Biochemist: The target is a YCII-related domain-containing protein from Actinomycetes, and the chain we are looking at may be only one domain of it. Its sequence is MQFIMWSSHSPESEAGTPPSPELMADMAEFMNEVAQAGILVTAGGCPPSSQVVRITSEGGKITHTDGPFTETKELIGGFAIVDVKSMEEAVEWSTRFFKVGGGDGYGYVSPLFTGAGD
The binder is a minibinder, a small helical protein, and it starts out as SKFASFRAMYKMYNGLFKYIAGWIKKNGDPDNPEIQAKLKLLQQLIAKFKKLLDKNDEKLLPEIKKTHKQMMKTYAEIYKLMQ

Computed backbone of the complex, before any changes:
């Protein structure tokens, strides 16, 4: 079953602070665990909100708002698509990702309905 | 595949390189020859890492891991100079 997972930027990441070497090492170790589990379909990241455009549709009116944004909990800092057996497994992997990253933020896990290989 | 997470790590480092190069231009000392030499080395290591991964050859896993360690070391040296 496929799940999409995403997280907000931390305050440090949103400010454009480069990740520490320790964070990069911890993430590399976590990615080795992901490799051994064979679950990763794809992953990516997004820049801080200063490079983001929000599109709003209300009552048939379309507006565009350029970042930066002060309310960032809905903004994507990073995402992954995983192929796992259950929502519980997807949530566990997302939980471990946050433990590795250590920053404040929001994470989300959703089923992904693409017709892919379950 | 066996290399999926290594390919994801390549994408992370490639994005990181572009990001820190831009950060140094804006906020750092872009004319520092030590920083520029290390940025060039990191870029070369990232390119080597991709070439090794593209061969899809398990015999190359030791060299892939060694190259990854060199990338991490080089990034740590750049990070220290950015401080």
């Amino acid at each position: 079953m496929q799940f999409i997972m995403w997280s907000s930027h931390s305050p440090e990441s949103e400010a454009g602070t480069p990740p520490s070497p320790e964070l990069m090492a911890d993430m590399a170790e976590f990615m080795n665990e992901v490799a051994q589990a064979g679950i990763l379909v794809t992953a990516g990241g997004c820049p801080p909100s200063s490079q983001v455009v929000r599109i709003t549709s209300e009552g048939g009116k379309i507006t565009h708002t350029d970042g930066p944004f002060t309310e960032t909990k809905e903004l994507i800092g990073g995402f992954a698509i995983v192929d796992v057996k259950s929502m519980e497994e997807a949530v566990e992997w997302s939980t471990r990702f946050f433990k590795v990253g250590g920053g404040d933020g929001y994470g989300y896990v959703s089923p992904l309905f693409t017709g892919a290989g379950d | 595949s066996k290399f999926a997470s290594f390919r994801a790590m390549y994408k992370m480092y490639n994005g990181l390189f572009k990001y820190i190069a831009g950060w140094i231009k804006k906020n750092g000392d872009p004319d520092n020859p030590e920083i520029q030499a290390k940025l060039k080395l990191l870029q070369q290591l990232i390119a080597k890492f991709k070439k090794l991964l593209d061969k899809n050859d398990e015999k190359l896993l030791p060299e892939i891991k060694k190259t990854h360690k060199q990338m991490m070391k080089t990034y740590a040296e750049i990070y220290k100079l950015m401080q």
How does this starting design sit?

Structural biologist: Every structure and every binding effect we discuss is computed; nothing is measured. In the model, the binder lays its first and third helices on the target. On helix 1, Ser5 hydrogen-bonds through its side chain to the backbone of the target's Met31 and Ala35. Met9, Met12, Tyr13 and Leu16 follow along the target's methionine-rich helix, around Met24, Met27, Ala28 and Met31. Further along, Tyr19, Ile20 and Trp23 reach the target's loop at Gly16 and Pro18. From helix 3, Met72, Tyr75, Ala76, Tyr79 and Met82 cover Pro18 through Ala25. It is a mostly greasy surface with exposed backbone at its edges.

Biochemist: Start near the beginning of helix 1, with asparagine in place of Ser5. The serine touches the target's Met31 and Ala35 and hydrogen-bonds to their backbone. Would this edit disrupt binding to the target?

Structural biologist: No, predicted binding looks undisturbed, so the running best stays as it is. Asn5 gives up those backbone bonds but hydrogen-bonds to the target's Asn32 and rests on Asn32 and Ala35. One polar partnership probably stands in for another.

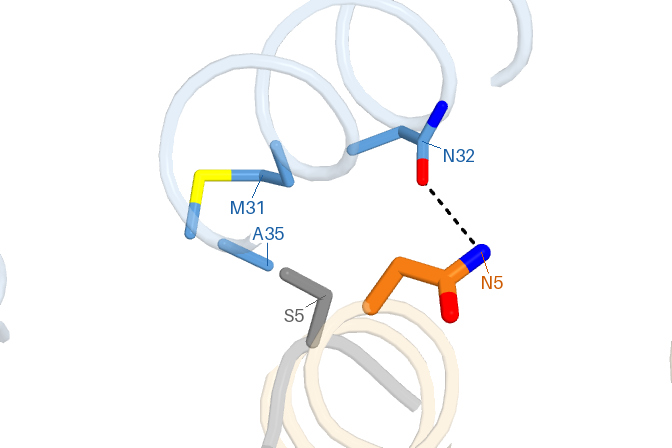
Close-up of asparagine (orange) in place of Ser5 (gray), with the target's Met31, Asn32 and Ala35 in blue. Here and below, any dashes link polar atoms that lie close in one sampled model; the description keeps to bonds found in a majority of the models.

Biochemist: Next door is Phe6, which only grazes the target's Asn32. Is the mutant with leucine in place of Phe6 predicted to improve on the running best?

Structural biologist: No, the two come out roughly equal, and Phe6 stays. Leu6 has no lasting contact with the target. The phenylalanine had little contact to lose, which probably explains the tie.

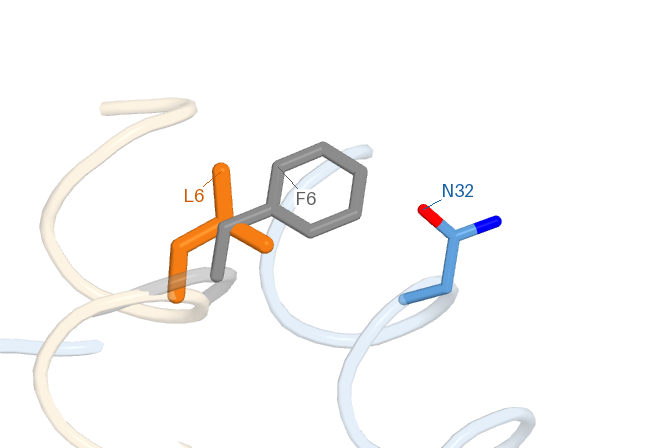
Close-up of leucine in place of Phe6, with the target's Asn32.

Biochemist: Now alanine in place of Ile20. The isoleucine sits against the target's Pro18. Can this mutant out-bind the running best?

Structural biologist: Yes, by prediction it can, and it becomes the new running best. Oddly, Ala20 keeps no lasting contact with the target. The contacts alone don't explain the gain; perhaps the smaller side chain relieves crowding near the proline.

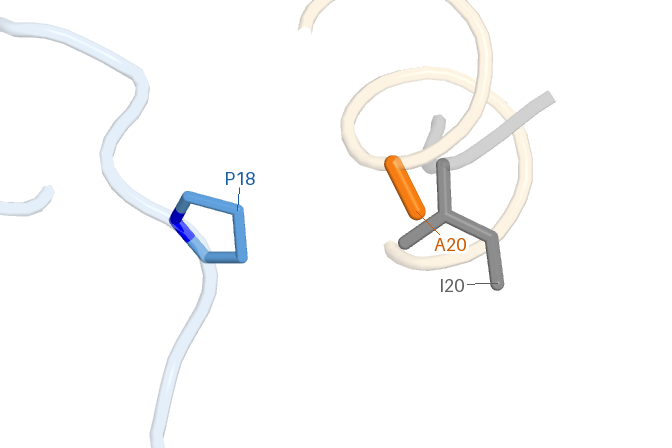
Close-up of alanine in place of Ile20, with the target's Pro18.

Biochemist: With Ala20 carried forward, Tyr19 rests on the target's Pro48. Does phenylalanine in place of Tyr19 weaken or strengthen the binder's grip?

Structural biologist: Neither; the predicted grip is essentially unchanged, and Tyr19 stays. Phe19 turns to the target's Gly16, Thr17 and Pro18, while the binder's Trp23 loses its contact with Pro18. The new contacts and the lost one may simply offset each other.

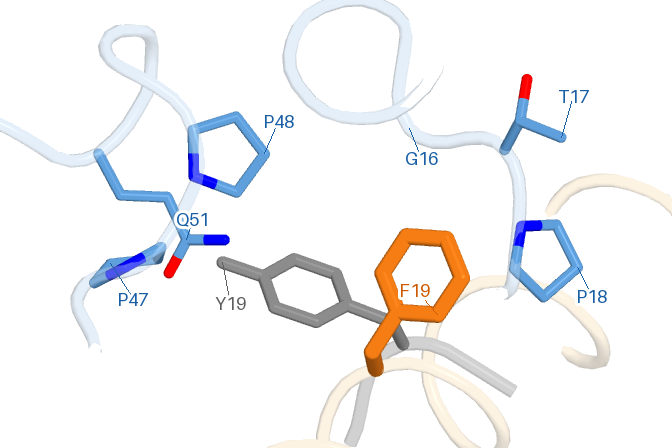
Close-up of phenylalanine in place of Tyr19, with the target's Gly16, Thr17, Pro18, Pro47, Pro48 and Gln51.

Biochemist: Let's go to helix 2, with lysine in place of Leu41. The leucine has no lasting contact with the target. Would the edit make the binder better?

Structural biologist: Probably not; the prediction looks unchanged, and Leu41 is kept. Lys41 doesn't engage the target either. Elsewhere, the binder's Lys11 loses a hydrogen bond to the target's Thr42, with no visible penalty. A position away from the interface would be expected to matter little.

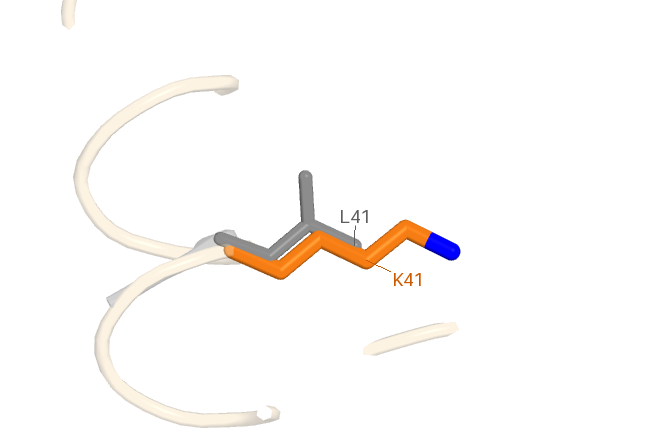
Close-up of lysine in place of Leu41, with no target residue near enough to be drawn.

Biochemist: Back to position 19, this time with methionine in place of Tyr19, which still lies against the target's Pro48. Would that disrupt binding?

Structural biologist: No, it is predicted to enhance binding, and Met19 joins Ala20 in the running best. Met19 settles on the target's Gly16, though Lys11 again loses its hydrogen bond to Thr42. A slimmer, flexible, nonpolar chain may fit this loop better than an aromatic ring does.

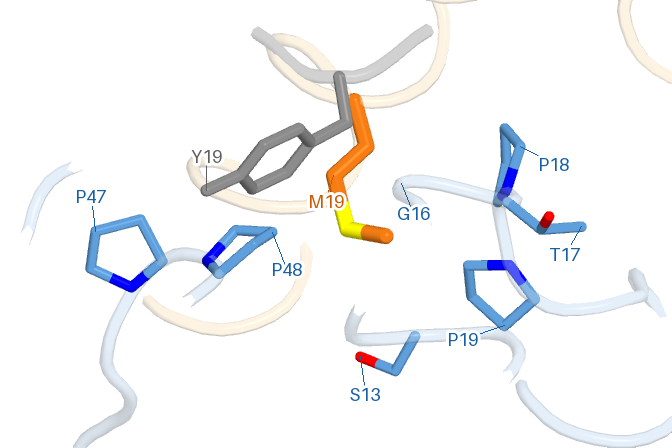
Close-up of methionine in place of Tyr19, with the target's Ser13, Gly16, Thr17, Pro18, Pro19, Pro47 and Pro48.

Biochemist: Then serine in place of Ala20, the alanine carried forward earlier. It makes only slight contact with the target's Pro18. Is this mutant predicted to be an improvement on the running best?

Structural biologist: No, it is a predicted step backward, so Ala20 stays. Ser20 meets Pro18 just as lightly, and the binder's Tyr79 even gains a contact with the target's Pro19. The likeliest cost is a polar hydroxyl placed beside a greasy proline.

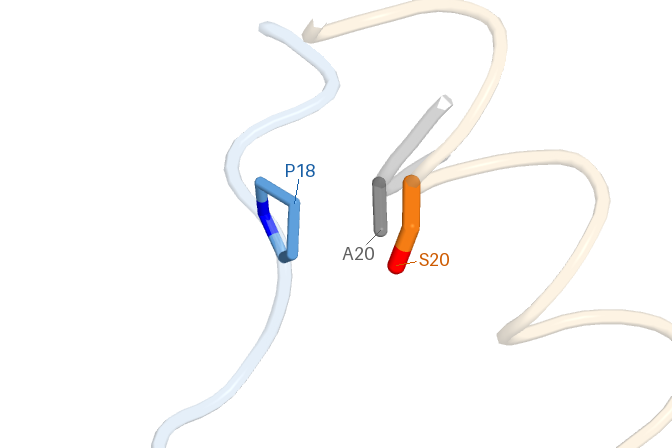
Close-up of serine in place of Ala20, with the target's Pro18.

Biochemist: What about tryptophan in place of Met19? The methionine rests on the target's Gly16. Can this mutant out-bind the running best?

Structural biologist: No, it is predicted to fall far short, and Met19 is kept. Trp19 spreads over the target's Ser13, Thr17, Pro18, Pro19 and Pro48. Meanwhile the binder's Ala4 leaves Leu40, Ser5 loses its hydrogen bond to the backbone of Ala35, and Lys11 trades a bond to the backbone of Ala43 for one to Thr42. The bulky ring gains local contact but probably disturbs the fit elsewhere.

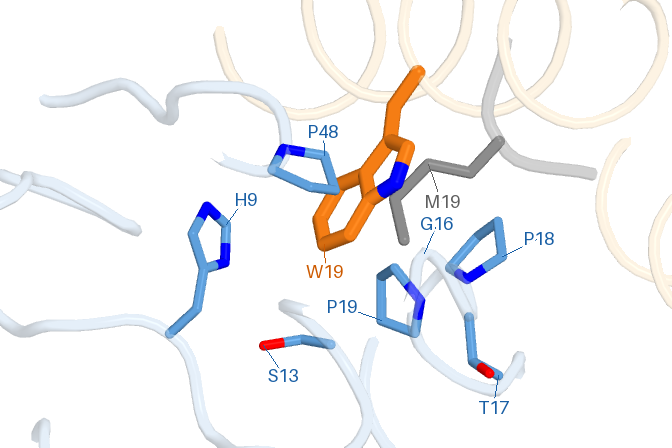
Close-up of tryptophan in place of Met19, with the target's His9, Ser13, Gly16, Thr17, Pro18, Pro19 and Pro48.

Biochemist: Over on helix 3, consider glutamine in place of Tyr79. The tyrosine covers the target's Ser20 and Pro21. Does the edit weaken or strengthen the grip?

Structural biologist: It weakens the predicted grip severely, so Tyr79 stays. Gln79 still touches Pro21 and hydrogen-bonds to the backbone of the target's Pro19, but contact with Ser20 goes. On helix 1, Ser5 lets go of Met31, and Met9 of Ala28. The new hydrogen bond apparently can't replace the tyrosine's broad aromatic ring.

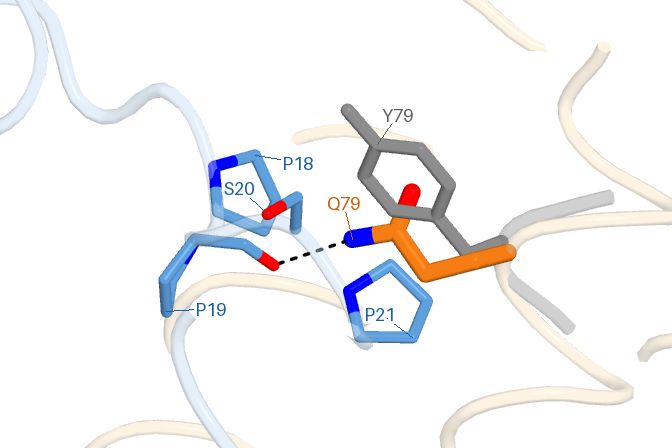
Close-up of glutamine in place of Tyr79, with the target's Pro18, Pro19, Ser20 and Pro21.

Biochemist: Now phenylalanine in place of Met12, which sits on the target's Met27. Would it make the binder better?

Structural biologist: Probably not; the prediction is about level, and Met12 stays. Phe12 moves to the target's Ala43 and Gly44, and the whole pose shifts. Ser5 swaps the backbone of Met31 for that of Gly38, Lys2 gains Gln36, and Ala4 loses Leu40. Both side chains are large and nonpolar, which may be why either is tolerated.

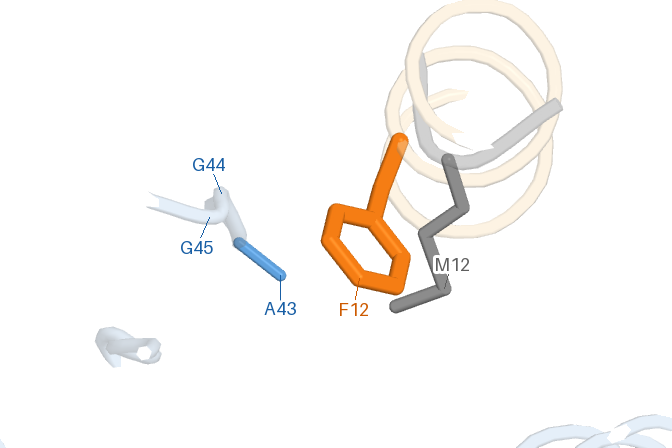
Close-up of phenylalanine in place of Met12, with the target's Ala43, Gly44 and Gly45.

Biochemist: Consider methionine in place of Ala8. The alanine only brushes the target's Met31, Leu40 and Ala43. Would the edit disrupt binding?

Structural biologist: Yes, binding is predicted to suffer, so Ala8 remains. Met8 makes firmer contact with Met31, and the binder's Met12 and Met19 gain Met24 and Thr17. But Ser5 loses its hydrogen bonds to the backbone of Met31 and Ala35, and Ala4 loses Leu40. The longer side chain probably crowds a close-fitting spot.

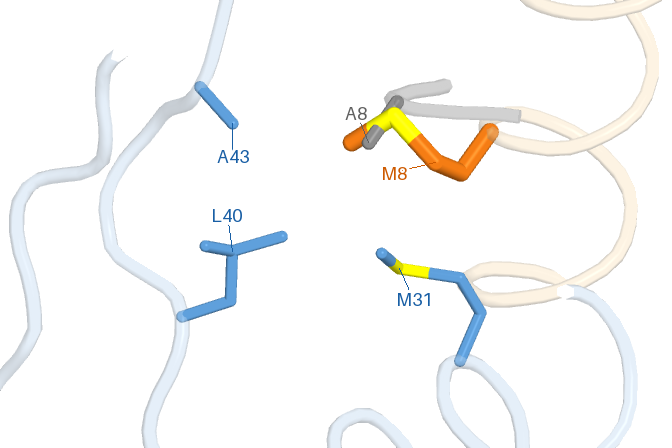
Close-up of methionine in place of Ala8, with the target's Met31, Leu40 and Ala43.

Biochemist: At the far end of helix 3, let's try lysine in place of Met82, which lies on the target's Pro18. Is this mutant predicted to improve on the running best?

Structural biologist: No, it is a predicted step backward, and Met82 stays. Lys82 still reaches Pro18, so the contact itself survives. What changes is its character: a positive charge is probably a poorer neighbour for proline than a greasy methionine.

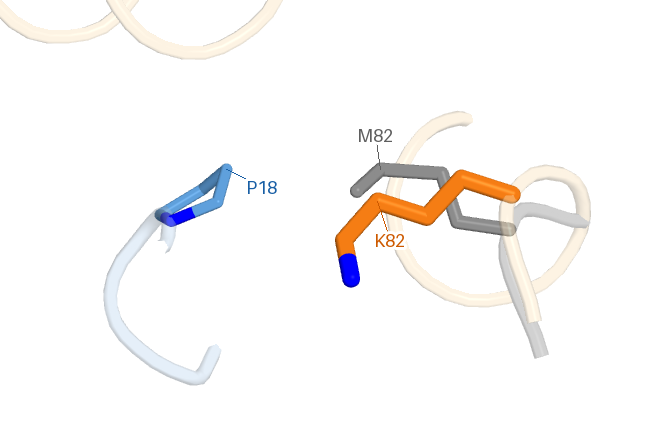
Close-up of lysine in place of Met82, with the target's Pro18.

Biochemist: Then phenylalanine in place of Tyr13, which removes just a hydroxyl. The tyrosine rests on the target's Met24. Can this mutant out-bind the running best?

Structural biologist: Yes, it is predicted to, and Phe13 joins Met19 and Ala20 in the running best. Phe13 now lies among the target's Met27, Ala28 and Met31. The pose shifts too: Ser5 leaves Met31 and hydrogen-bonds to the backbone of Gly38 and Ile39, while Ala4 loses Leu40. A fully nonpolar ring should suit that greasy patch, though the shift may share in the gain.

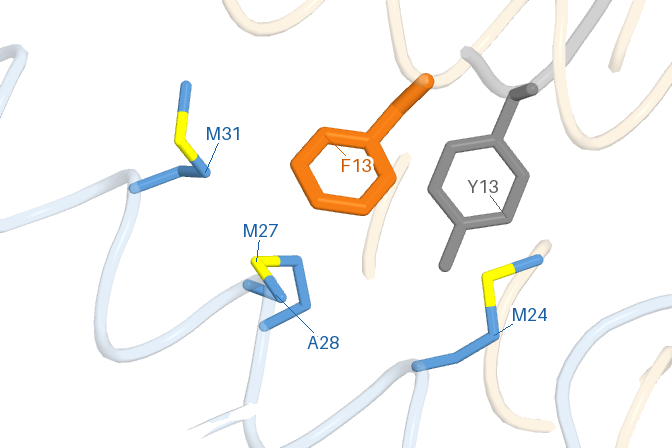
Close-up of phenylalanine in place of Tyr13, with the target's Met24, Met27, Ala28 and Met31.

Biochemist: On helix 3 again, there is lysine in place of His68. The histidine makes only passing contact with the target's Ala28. Does this weaken or strengthen the grip?

Structural biologist: It weakens the predicted grip greatly, so His68 is kept. Lys68 makes equally faint contact, now with Asn32. The pose shifts, and Ser5 loses its hydrogen bonds to the backbone of Gly38 and Ile39, though it gains one at Ala35. Ala4 and Lys11 also gain contacts, at Leu40 and the backbone of Ala43. Nothing at position 68 itself accounts for so large a loss.

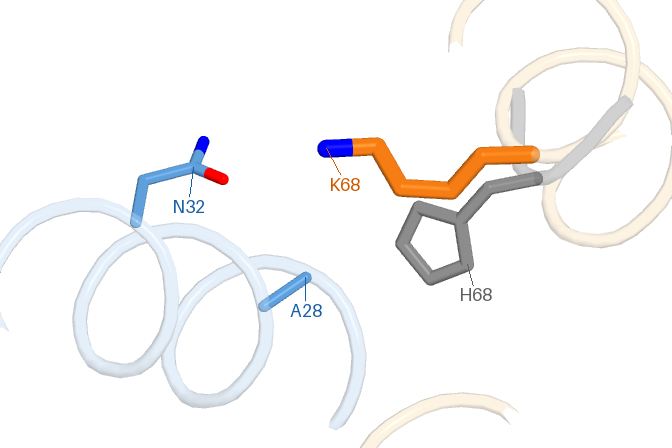
Close-up of lysine in place of His68, with the target's Ala28 and Asn32.

Biochemist: Position 5 once more, now with isoleucine in place of Ser5. In the running best, the serine touches the target's Ala35, Gly38 and Leu40 and hydrogen-bonds to the backbone of Gly38, Ile39 and Leu40. Would the edit make the binder better?

Structural biologist: Probably not; it looks worse, and Ser5 stays. Ile5 keeps Ala35 and Leu40 but forms none of those hydrogen bonds. Met12 and Tyr75 pick up Gly44 and Ser20, while Phe6 loses Gln36 and Ala8 loses Leu40. A purely greasy side chain probably leaves the loop's polar backbone unsatisfied.

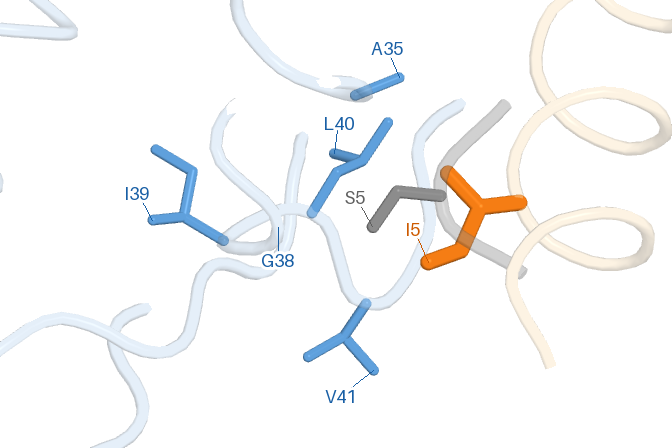
Close-up of isoleucine in place of Ser5, with the target's Ala35, Gly38, Ile39, Leu40 and Val41.

Biochemist: How about lysine in place of Ala76, which sits on the target's Pro21? Would that disrupt binding?

Structural biologist: Yes, the predicted disruption is large, and Ala76 remains. Lys76 still touches Pro21, but the pose shifts and Ser5 loses its hydrogen bonds to the backbone of Gly38 and Ile39. Gains by Met9, Met12 and Lys11, at Ala28, Met24 and the backbone of Ala43, don't make up for it. A long, charged chain is probably too much where a small, nonpolar one fits.

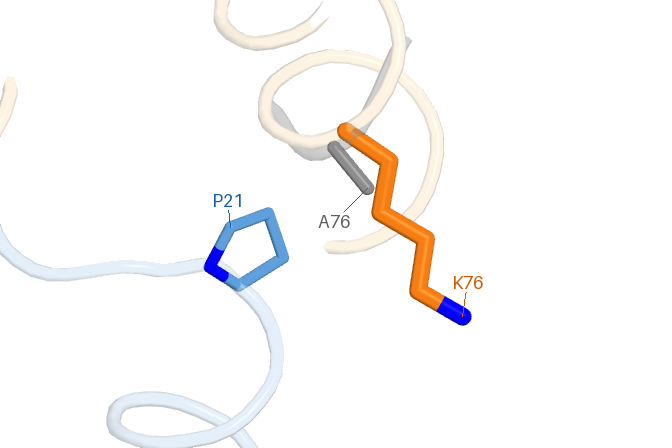
Close-up of lysine in place of Ala76, with the target's Pro21.

Biochemist: And aspartate in place of Ser5, with the serine still bonded to the backbone of the target's Gly38, Ile39 and Leu40? Is it predicted to be an improvement?

Structural biologist: No, roughly equal, so Ser5 stays. Asp5 touches the same residues and keeps its hydrogen bonds to the backbone of Ile39 and Leu40, losing only the one to Gly38. Lys2, Met9 and Phe13 gain contacts at Gln36, Asn32 and Met24. Keeping a polar group here probably preserves most of what serine offers.

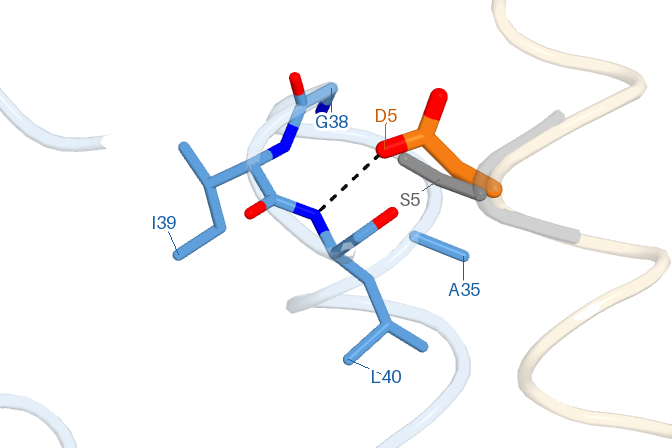
Close-up of aspartate in place of Ser5, with the target's Ala35, Gly38, Ile39 and Leu40.

Biochemist: So which design is the overall best, and how does it compare with the start?

Structural biologist: It is the running best as it now stands, with Phe13, Met19 and Ala20. It is predicted to bind far better than the starting design, and its modelled interface is confident, though whether it really binds is unknown. The full sequence is SKFASFRAMYKMFNGLFKMAAGWIKKNGDPDNPEIQAKLKLLQQLIAKFKKLLDKNDEKLLPEIKKTHKQMMKTYAEIYKLMQ

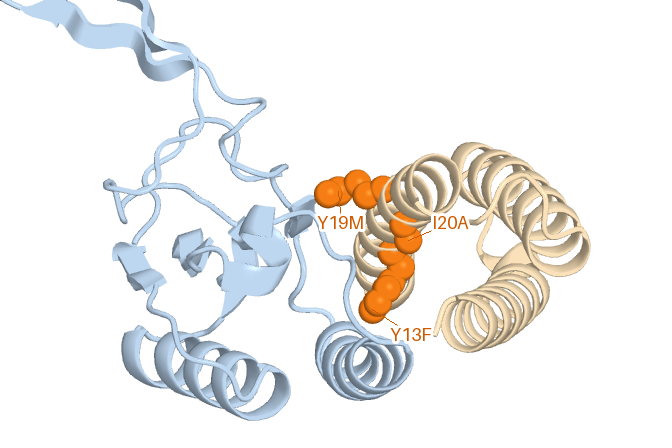
The whole final complex, target pale blue and binder pale orange, with the side chains that differ from the start as orange spheres.

Biochemist: What, then, does this target want from a binder?

Structural biologist: The predictions favor a greasy helix 1 laid along the target's Met24, Met27, Ala28 and Met31. Position 13 does better with phenylalanine than tyrosine, though the pose moved with that edit. Position 12 accepts methionine or phenylalanine. Position 8 favors alanine over methionine.

Position 5 wants a small polar side chain near the backbone at the end of that target helix and the loop after it. Serine, asparagine and aspartate come out level, while isoleucine loses ground.

Around the target's proline-rich loop, fit counts for more than the amount of contact. Position 19 favors flexible methionine; tyrosine and phenylalanine tie behind it, and tryptophan is far worse. Position 20 favors alanine over both bulkier isoleucine and polar serine.

On helix 3, the predictions favor keeping Tyr79's aromatic ring, a small Ala76 against Pro21, and a nonpolar Met82 against Pro18. Lysine is best avoided at 76 and 82, and at 68 as well, though the reason there is unclear. Trp23, Met72 and Tyr75 also line the final interface, but no edit tests them. A new contact or hydrogen bond is no guarantee of a gain: Trp19, Met8 and Gln79 each add one and are still predicted to bind worse.